# Antibody mutations against an octopus RGS1-like protein

The target is Regulator of G-protein signaling 1-like from octopus, possibly a single domain of it.

Target sequence: MANPKSWGQSFEFLIRSEDGVKLFKQYLKSQFCDENLDFWLAVENFRDNVDDDELAKQAGIIVKTYVSKKATRAVNLKAPNRERTVKAVEANAHRNVFDDAQKEIYDFMQRDPYVRFLKSEQYANACA

Starting antibody Fv, with VH and VL each numbered sequentially: VH: QVQLQQSGAELVKPGASVKLSCTPSGFTSTDYIIQWVKQRPEQGLEWIGRINTGLGTTKYDPKFQGKATITADTSSNTAYLQLSSLTSEDTAVYYCASADPDLIFIYRLAYWGQGTTVTVSS VL: DIEMTQSPSSLGVSVGEKVTMSCKSSQNLVSWFFGRNNLAWYQQKPGQSPKLLIYWASTRASGVPDRFTGTGSGTDFTLTISSVKAEDLAVYYCQQYKKSPLTFGAGTKLELK

Folding the sequences together gives this model.
């Protein structure tokens, strides 16, 4: 079964636990800011589960949804990394094209919403 | 709570097309995965493919490329399976299924519709 | 494609007996994402839709009695029913969800003697 107290030991324990990710997403939804987690998960799927002949199409969708300036669910990505990522996708949407963006979003979540999640009633209730 | 309601049985002629529907309820997210599974009479289960309704992306078993087209309509909250150029080998029960609605990249089949019987008869 | 091989194809048992059935995959089902075996077991009773019994090879789905136990890792998996009840008459399918296309075993049919 899930061990909610272990999620407080590191962000990695939280985000690699199915129950942890579900609770974290519910918390982020309540804060109207779940796009960063959704982007992070989409990149994991893109790297590992998308076929080579689908990479360009799938990368374009990810850019349109999360990364470009006009993205419908824009993530907290700084302008230099955003611009590099968009250009890299336009040039060649290889399997690792989102890795740098994904790392910046991971680091953002670890230092900001993760810390707030650990202080939330949702997390406290899970630990009780 | 989570339910998948499928459209009714279809009796169709060879060469025709049919479009089956699957309408989920009890989901808290608009982004979810609908997957389709075929079961011929007295046979096992075959995965056809899936759609991610949030991203609009699809994935198919190569055996169903050209046979099956999976779509979704977010305004009606309904997923569709279209089968073309029907033959007797398409006679089967077709299920829609979904994973946990909060984790859209985990593809186990947690919730199943009741099935739609398609009978192809000349 | 990952091939899933189930054995036996059918199994006759009496109420109260312990039953085991095997599922083998052509590839290792552990994925790095959660570090879990991407293996599910489904029960399909006559005239009904399949029902998820076990996921991650050993985790019972909600509402599944504890007489159902999934074990195994990597490529070799087992479903055990510790004391069969009459309502357990069904076909049992294993299924991998590590890699598309998702694939099922051919099923093990549980019959009462």
């Amino acid at each position: 079964m899930a061990n909610p107290k272990s999620w407080g030991q590191s962000f990695e324990f939280l985000i690699r636990s199915e129950d942890g990710v579900k609770l974290f997403k519910q918390y982020l939804k309540s804060q109207f800011c779940d796009e960063n987690l959704d982007f992070w998960l989409a990149v994991e799927n893109f790297r590992d589960n998308v076929d080579d002949d689908e990479l360009a199409k799938q990368a374009g969708i990810i850019v349109k949804t999360y990364v470009s300036k006009k993205a419908t669910r824009a993530v907290n990505l700084k302008a230099p990394n955003r611009e590099r990522t968009v250009k890299a996708v336009e040039a060649n949407a290889h399997r690792n094209v989102f890795d740098d963006a994904q790392k910046e979003i991971y680091d953002f979540m670890q230092r900001d919403p993760y810390v707030r999640f650990l202080k939330s009633e949702q997390y406290a209730n899970a630990c009780a | 709570q989570v339910q998948l309601q499928q459209s009714g049985a279809e009796l169709v002629k060879p060469g025709a097309s049919v479009k089956l529907s699957c309408t989920p309820s009890g989901f808290t997210s608009t982004d979810y995965i609908i997957q389709w599974v075929k079961q011929r009479p007295e046979q096992g289960l075959e995965w056809i493919g899936r759609i991610n309704t949030g991203l609009g992306t699809t994935k198919y078993d190569p055996k169903f490329q050209g046979k099956a087209t999976i779509t979704a309509d977010t305004s009606s909250n309904t997923a569709y399976l279209q089968l073309s150029s029907l033959t007797s080998e398409d006679t089967a029960v077709y299920y829609c299924a979904s994973a946990d609605p909060d984790l859209i990249f985990i593809y186990r089949l947690a919730y199943w519709g009741q099935g739609t019987t398609v009978t192809v008869s000349s | 494609d990952i091939e899933m091989t189930q054995s036996p194809s059918s199994l006759g048992v009496s109420v109260g007996e312990k039953v085991t059935m095997s599922c083998k995959s052509s590839q290792n089902l552990v994925s790095w994402f959660f570090g879990r075996n991407n293996l599910a077991w489904y029960q399909q009773k006559p005239g009904q839709s399949p029902k998820l019994l076990i996921y991650w090879a050993s985790t019972r789905a909600s509402g599944v009695p504890d007489r159902f136990t999934g074990t195994g890792s990597g490529t070799d998996f087992t479903l055990t029913i510790s004391s069969v009840k009459a309502e357990d008459l069904a076909v049992y399918y294993c299924q991998q969800y590590k890699k598309s296309p998702l694939t099922f075993g051919a099923g093990t049919k549980l019959e009462l003697k």

All structures and binding effects here come from modeling, and none has been tested by experiment.

## Contacts of CDR-L1 and CDR-H3

VL Phe34 lies against target Arg16, Ser17 and Glu18. What does F34L do?

The variant is predicted to bind far worse than the start, and no reliable pose emerges. Leucine keeps the hydrophobic character, so the loss may reflect a need for a broad, flat ring.

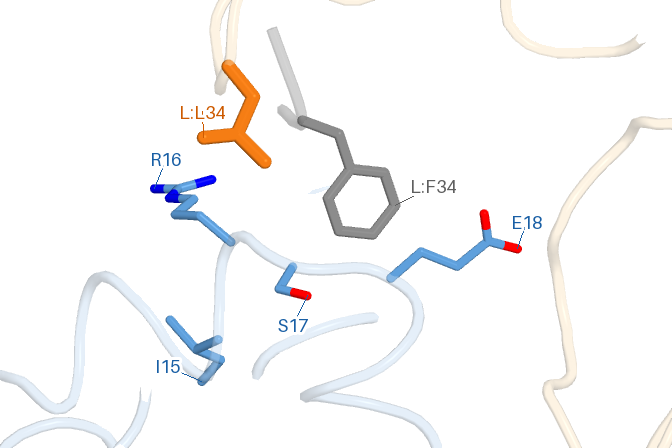
VL F34L, overlaid on the earlier pose near target Arg16, Ser17 and Glu18, with the old side chain gray, the new one orange and target residues blue. Only one of the repeated predictions is pictured each time, with dashes for its possible hydrogen bonds; only those that persist from model to model count as bonds in the text.

VL Phe33 rests on target Trp40, Leu41 and Glu44. How does F33E fare?

It is inferior to the start by the score. Glu33 finds no lasting contact and the antibody shifts, forming salt bridges elsewhere. A carboxylate probably suits neither the hydrophobic patch nor the acidic Glu44.

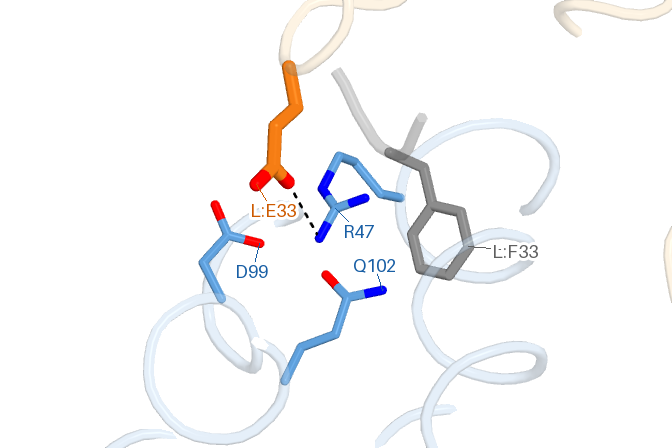
VL F33E, with the old binder overlaid on the new pose, near target Arg47, Asp99 and Gln102.

VH Phe105 contacts target Leu41, Ala42 and Asn45. What follows from F105W?

Predicted binding is worse. Tryptophan touches the same residues, but the pose moves, suggesting that the larger ring fits only by displacing the antibody.

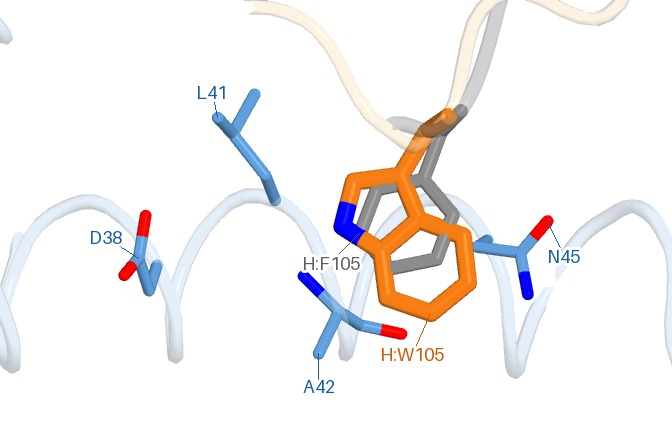
VH F105W beside target Asp38, Leu41, Ala42 and Asn45.

VH Asp100 forms a salt bridge with target Lys22. What is the effect of D100S?

This step is predicted to bind far worse, so the start remains the best design so far. The complex cannot be modeled with confidence, plausibly because serine offers the lysine no opposite charge.

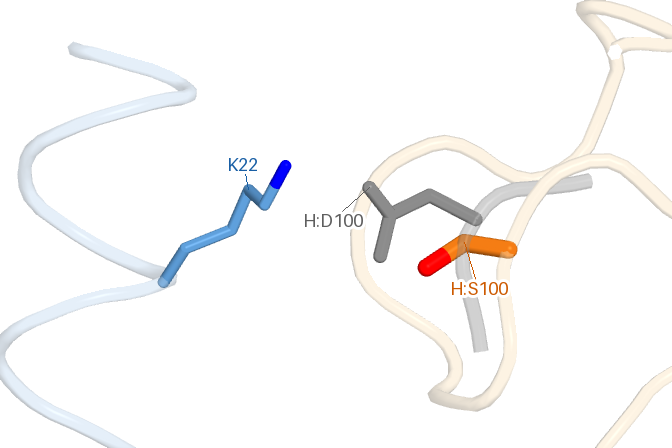
VH D100S, overlaid on the earlier pose beside target Lys22.

## CDR-H2 and the other loops

VH Leu55 touches target Ile61, while VL Trp32 lies against target Arg16, Glu44 and Asp48 and hydrogen-bonds to the last. What happens with VH L55W/VL W32K?

The pair is predicted to bind better and becomes the best design so far. In a shifted pose, Trp55 covers target Ala42, Ile61 and Ile62, while Lys32 only grazes Arg16 and Asp48. Wider hydrophobic coverage may help, but neither mutation is tested alone, so the credit cannot be assigned.

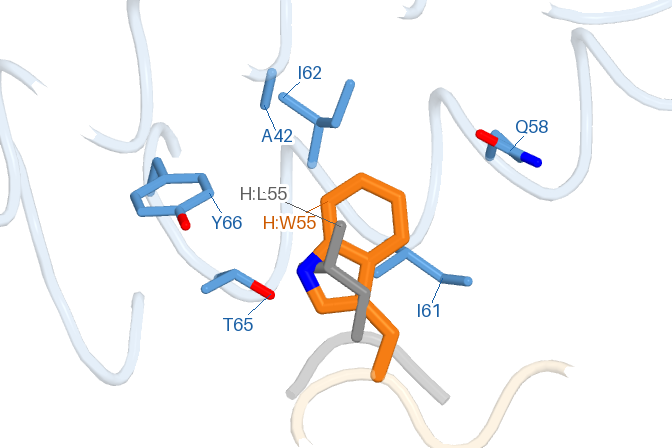
VH L55W beside target Ala42, Ile61, Ile62 and Tyr66.

With VH Trp55 now on target Ala42, Ile61 and Ile62, what does W55Y change?

The result is inferior by the score, and tryptophan stays. Tyrosine hydrogen-bonds to target Tyr66 but keeps only Ile61 of the earlier contacts, and two polar links elsewhere disappear. The new bond apparently does not repay these losses.

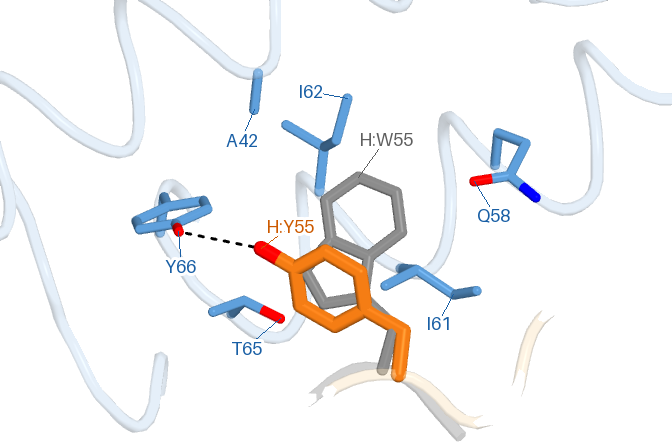
VH W55Y near target Ala42, Ile61, Ile62 and Tyr66.

VH Asp100 still pairs with target Lys22. How does D100A compare?

It is predicted to bind worse than the best design so far. Alanine makes no stable contact, and VH Thr28 and Asp102 both lose their links to target Lys29. Together with the serine result, this suggests that the negative charge helps hold the loop in place.

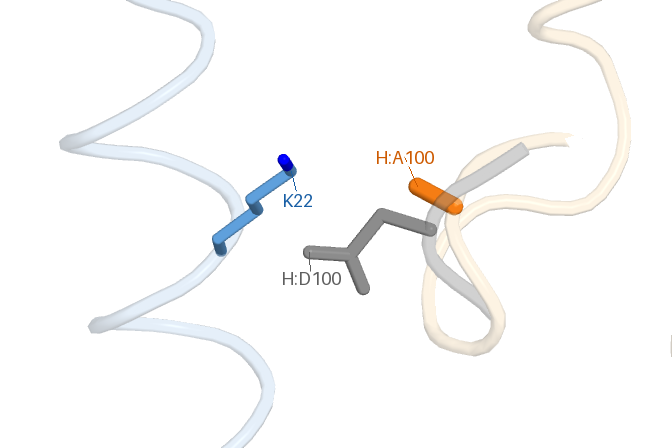
VH D100A beside target Lys22.

VL Phe34 continues to lie along target Arg16, Ser17 and Glu18. What comes of F34Y?

By the score it is superior, and it is carried forward. Tyrosine contacts the same residues, consistent with a preference for a ring. The contacts do not explain the gain, especially as VL Phe33 loses a backbone hydrogen bond to Arg16.

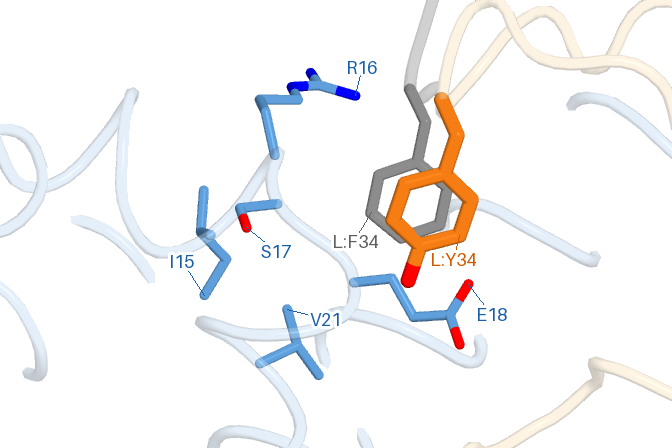
VL F34Y beside target Arg16, Ser17, Glu18 and Val21.

## Around target Trp40 and Leu41

VH Phe105 sits over target Leu41, Ala42 and Asn45. What does F105P bring?

Predicted binding is far worse, with no dependable pose. Proline removes the aromatic surface and restricts the backbone, either of which could unsettle CDR-H3.

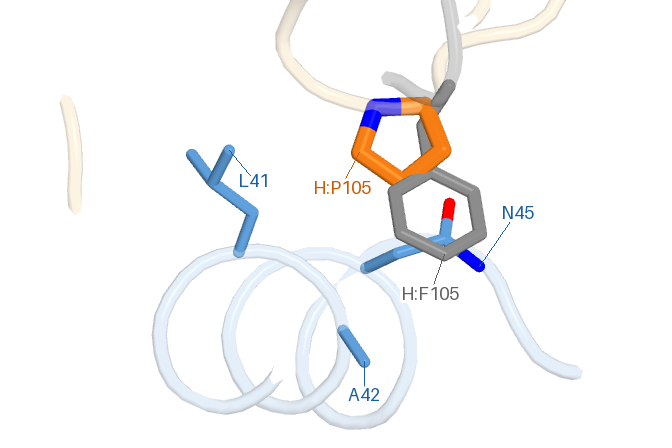
VH F105P near target Leu41, Ala42 and Asn45.

VL Phe33 now touches target Arg16, Trp40, Leu41 and Glu44. How does F33L turn out?

It is predicted to bind far better and becomes the best design so far. Leu33 gives up Leu41, keeps the other contacts and restores the backbone hydrogen bond to Arg16. VL Lys32 settles against target Asp48 and VL Lys98 hydrogen-bonds to target Asn49, though VH Trp55 leaves Ala42. A smaller hydrophobic side chain may let the light chain seat more closely.

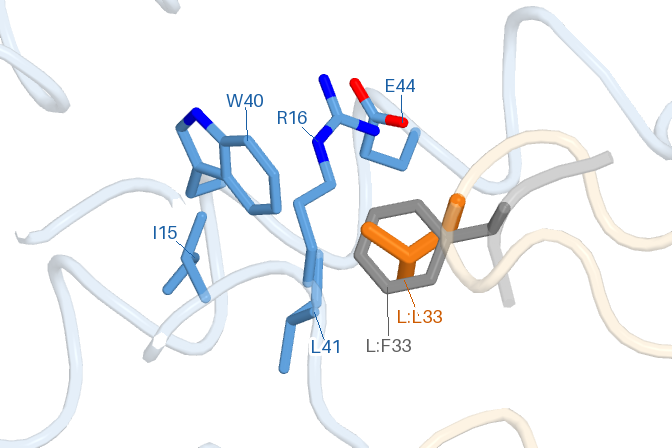
VL F33L beside target Arg16, Trp40, Leu41 and Glu44.

VL Leu33 contacts target Arg16, Trp40 and Glu44, and VL Tyr34 spans target Arg16 to Glu18 plus Val21. What does L33Y/Y34M do?

The pair is far inferior by the score. Tyr33 regains Leu41 but trades its backbone bond to Arg16 for one to Asp48, Met34 misses Val21, and the VL contacts with target Asn49 vanish. Added bulk at 33, the missing ring at 34, or both could be responsible.

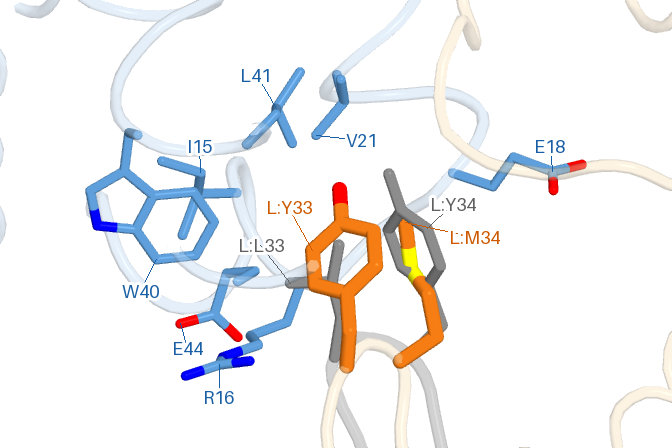
VL L33Y/Y34M among target Arg16, Glu18, Val21, Trp40, Leu41 and Glu44.

## CDR-H3 and its polar neighbors

VH Asp102 touches target Lys22, hydrogen-bonds to Gln26 and forms a salt bridge with Lys29, while VH Arg108 pairs with target Glu18. What is the result of D102E/R108A?

This combination is predicted to bind far worse and yields no trustworthy pose. Glutamate keeps the charge at 102 whereas alanine removes it at 108, making the lost Glu18 bridge the likelier cause, though the step cannot separate the two.

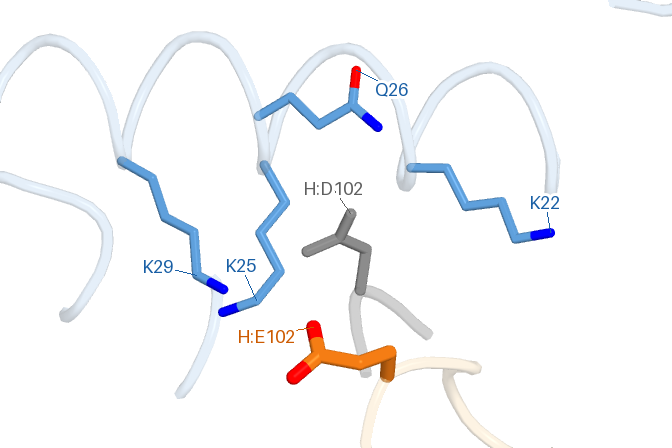
VH D102E near target Lys22, Lys25, Gln26 and Lys29.

VH Ile106 only brushes target Glu18. How does I106K perform?

It scores as far inferior, and its pose is uncertain. The contacts do not explain this. Isoleucine may support the loop's shape, or lysine may be unwelcome so near VH Arg108.

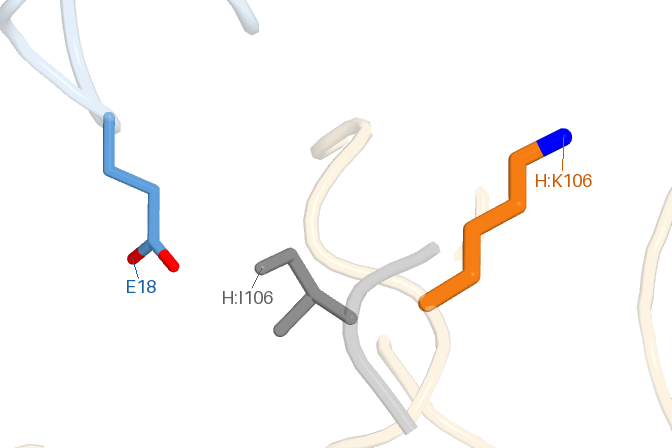
VH I106K, overlaid on the earlier pose beside target Glu18.

VH Arg108 makes its salt bridge with target Glu18. What happens with R108H?

Binding is predicted to be far worse. Histidine holds no steady contact, and although VL Arg36 takes over the bridge, VH Leu103 and Ile104 lose contacts with target Glu18 and Asp38, respectively. Shorter and mostly neutral, histidine probably cannot anchor the loop as arginine does.

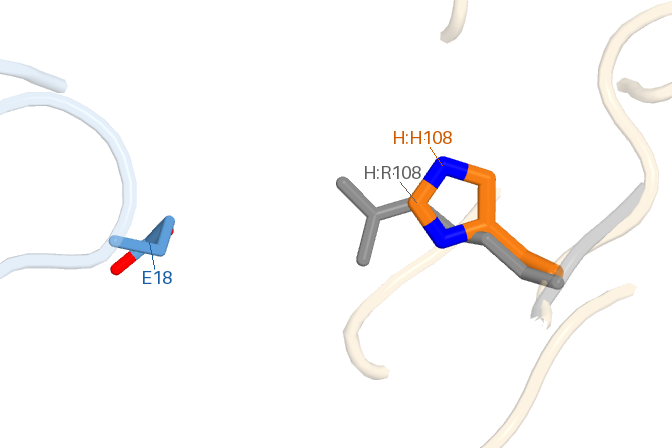
VH R108H beside target Glu18.

VH Asp102 engages target Lys22, Gln26 and Lys29. What difference does D102Q make?

The score is about level, and aspartate is retained. Glutamine touches only Lys22, so the bonds to Gln26 and Lys29 appear dispensable, perhaps because water competes with them.

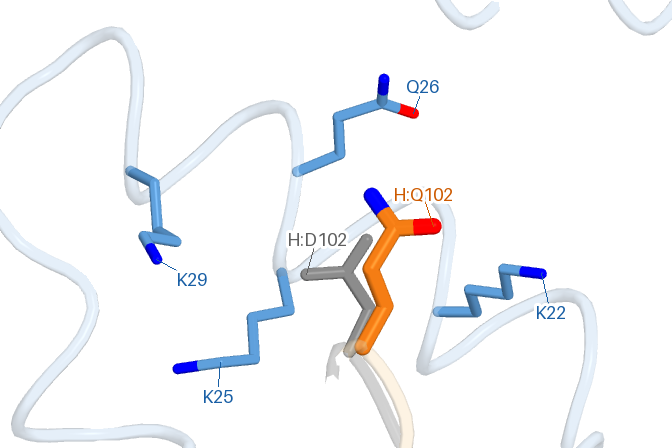
VH D102Q near target Lys22, Lys25, Gln26 and Lys29.

VH Asp102 keeps those same partners, and VL Leu33 still meets target Arg16, Trp40 and Glu44. What about VH D102H/VL L33A?

Together they are predicted to bind far worse. His102 touches Lys22 and Gln26, Ala33 has only a backbone hydrogen bond to target Asp48, and the VL contacts with target Asn49 are lost. Since 102 tolerates glutamine, suspicion falls on the loss of leucine's packing, although histidine may contribute.

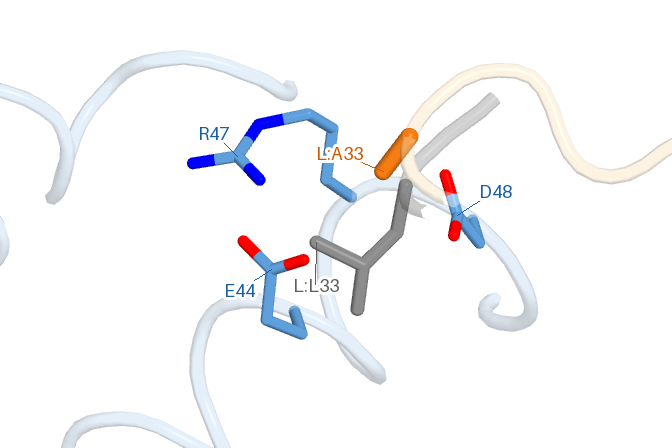
VL L33A, with the old binder overlaid on the new pose, near target Glu44, Arg47 and Asp48.

VH Ile104 rests against target Asp38 and Leu41. How does I104V compare?

Predicted binding is essentially unchanged, and isoleucine stays. Valine keeps Leu41 and exchanges Asp38 for Lys25, suggesting that either branched side chain serves.

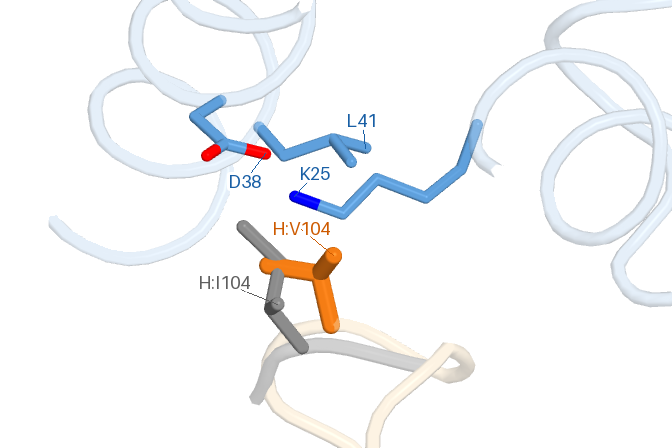
VH I104V beside target Lys25, Asp38 and Leu41.

## The interface as a whole

The best design overall carries VH L55W and VL W32K/F33L/F34Y. It is predicted to bind far better than the start, with a confidently modeled interface.

Final sequence: VH: QVQLQQSGAELVKPGASVKLSCTPSGFTSTDYIIQWVKQRPEQGLEWIGRINTGWGTTKYDPKFQGKATITADTSSNTAYLQLSSLTSEDTAVYYCASADPDLIFIYRLAYWGQGTTVTVSS VL: DIEMTQSPSSLGVSVGEKVTMSCKSSQNLVSKLYGRNNLAWYQQKPGQSPKLLIYWASTRASGVPDRFTGTGSGTDFTLTISSVKAEDLAVYYCQQYKKSPLTFGAGTKLELK

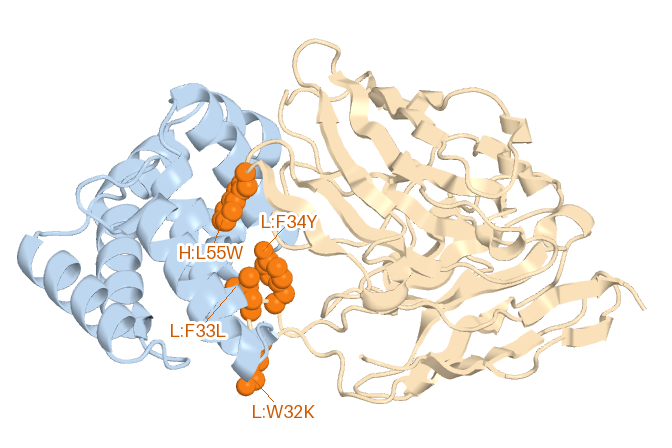
The final complex, with the target pale blue, the binder pale orange and the side chains that differ from the start as orange spheres.

The predictions favor hydrophobic side chains of the right size: leucine at VL 33 against target Arg16, Trp40 and Glu44, and phenylalanine at VH 105 over target Leu41, Ala42 and Asn45. They prefer a ring at VL 34, with tyrosine the best tried, and tryptophan over tyrosine at VH 55 beside target Ile61. They also favor two charge pairs, VH Asp100 with target Lys22 and VH Arg108 with target Glu18.

VH 102 accepts glutamine and VH 104 accepts valine with little predicted change. The predictions argue against neutralizing VH 100 or 108, placing an acid or an aromatic ring at VL 33, putting tryptophan or proline at VH 105, and introducing lysine at VH 106.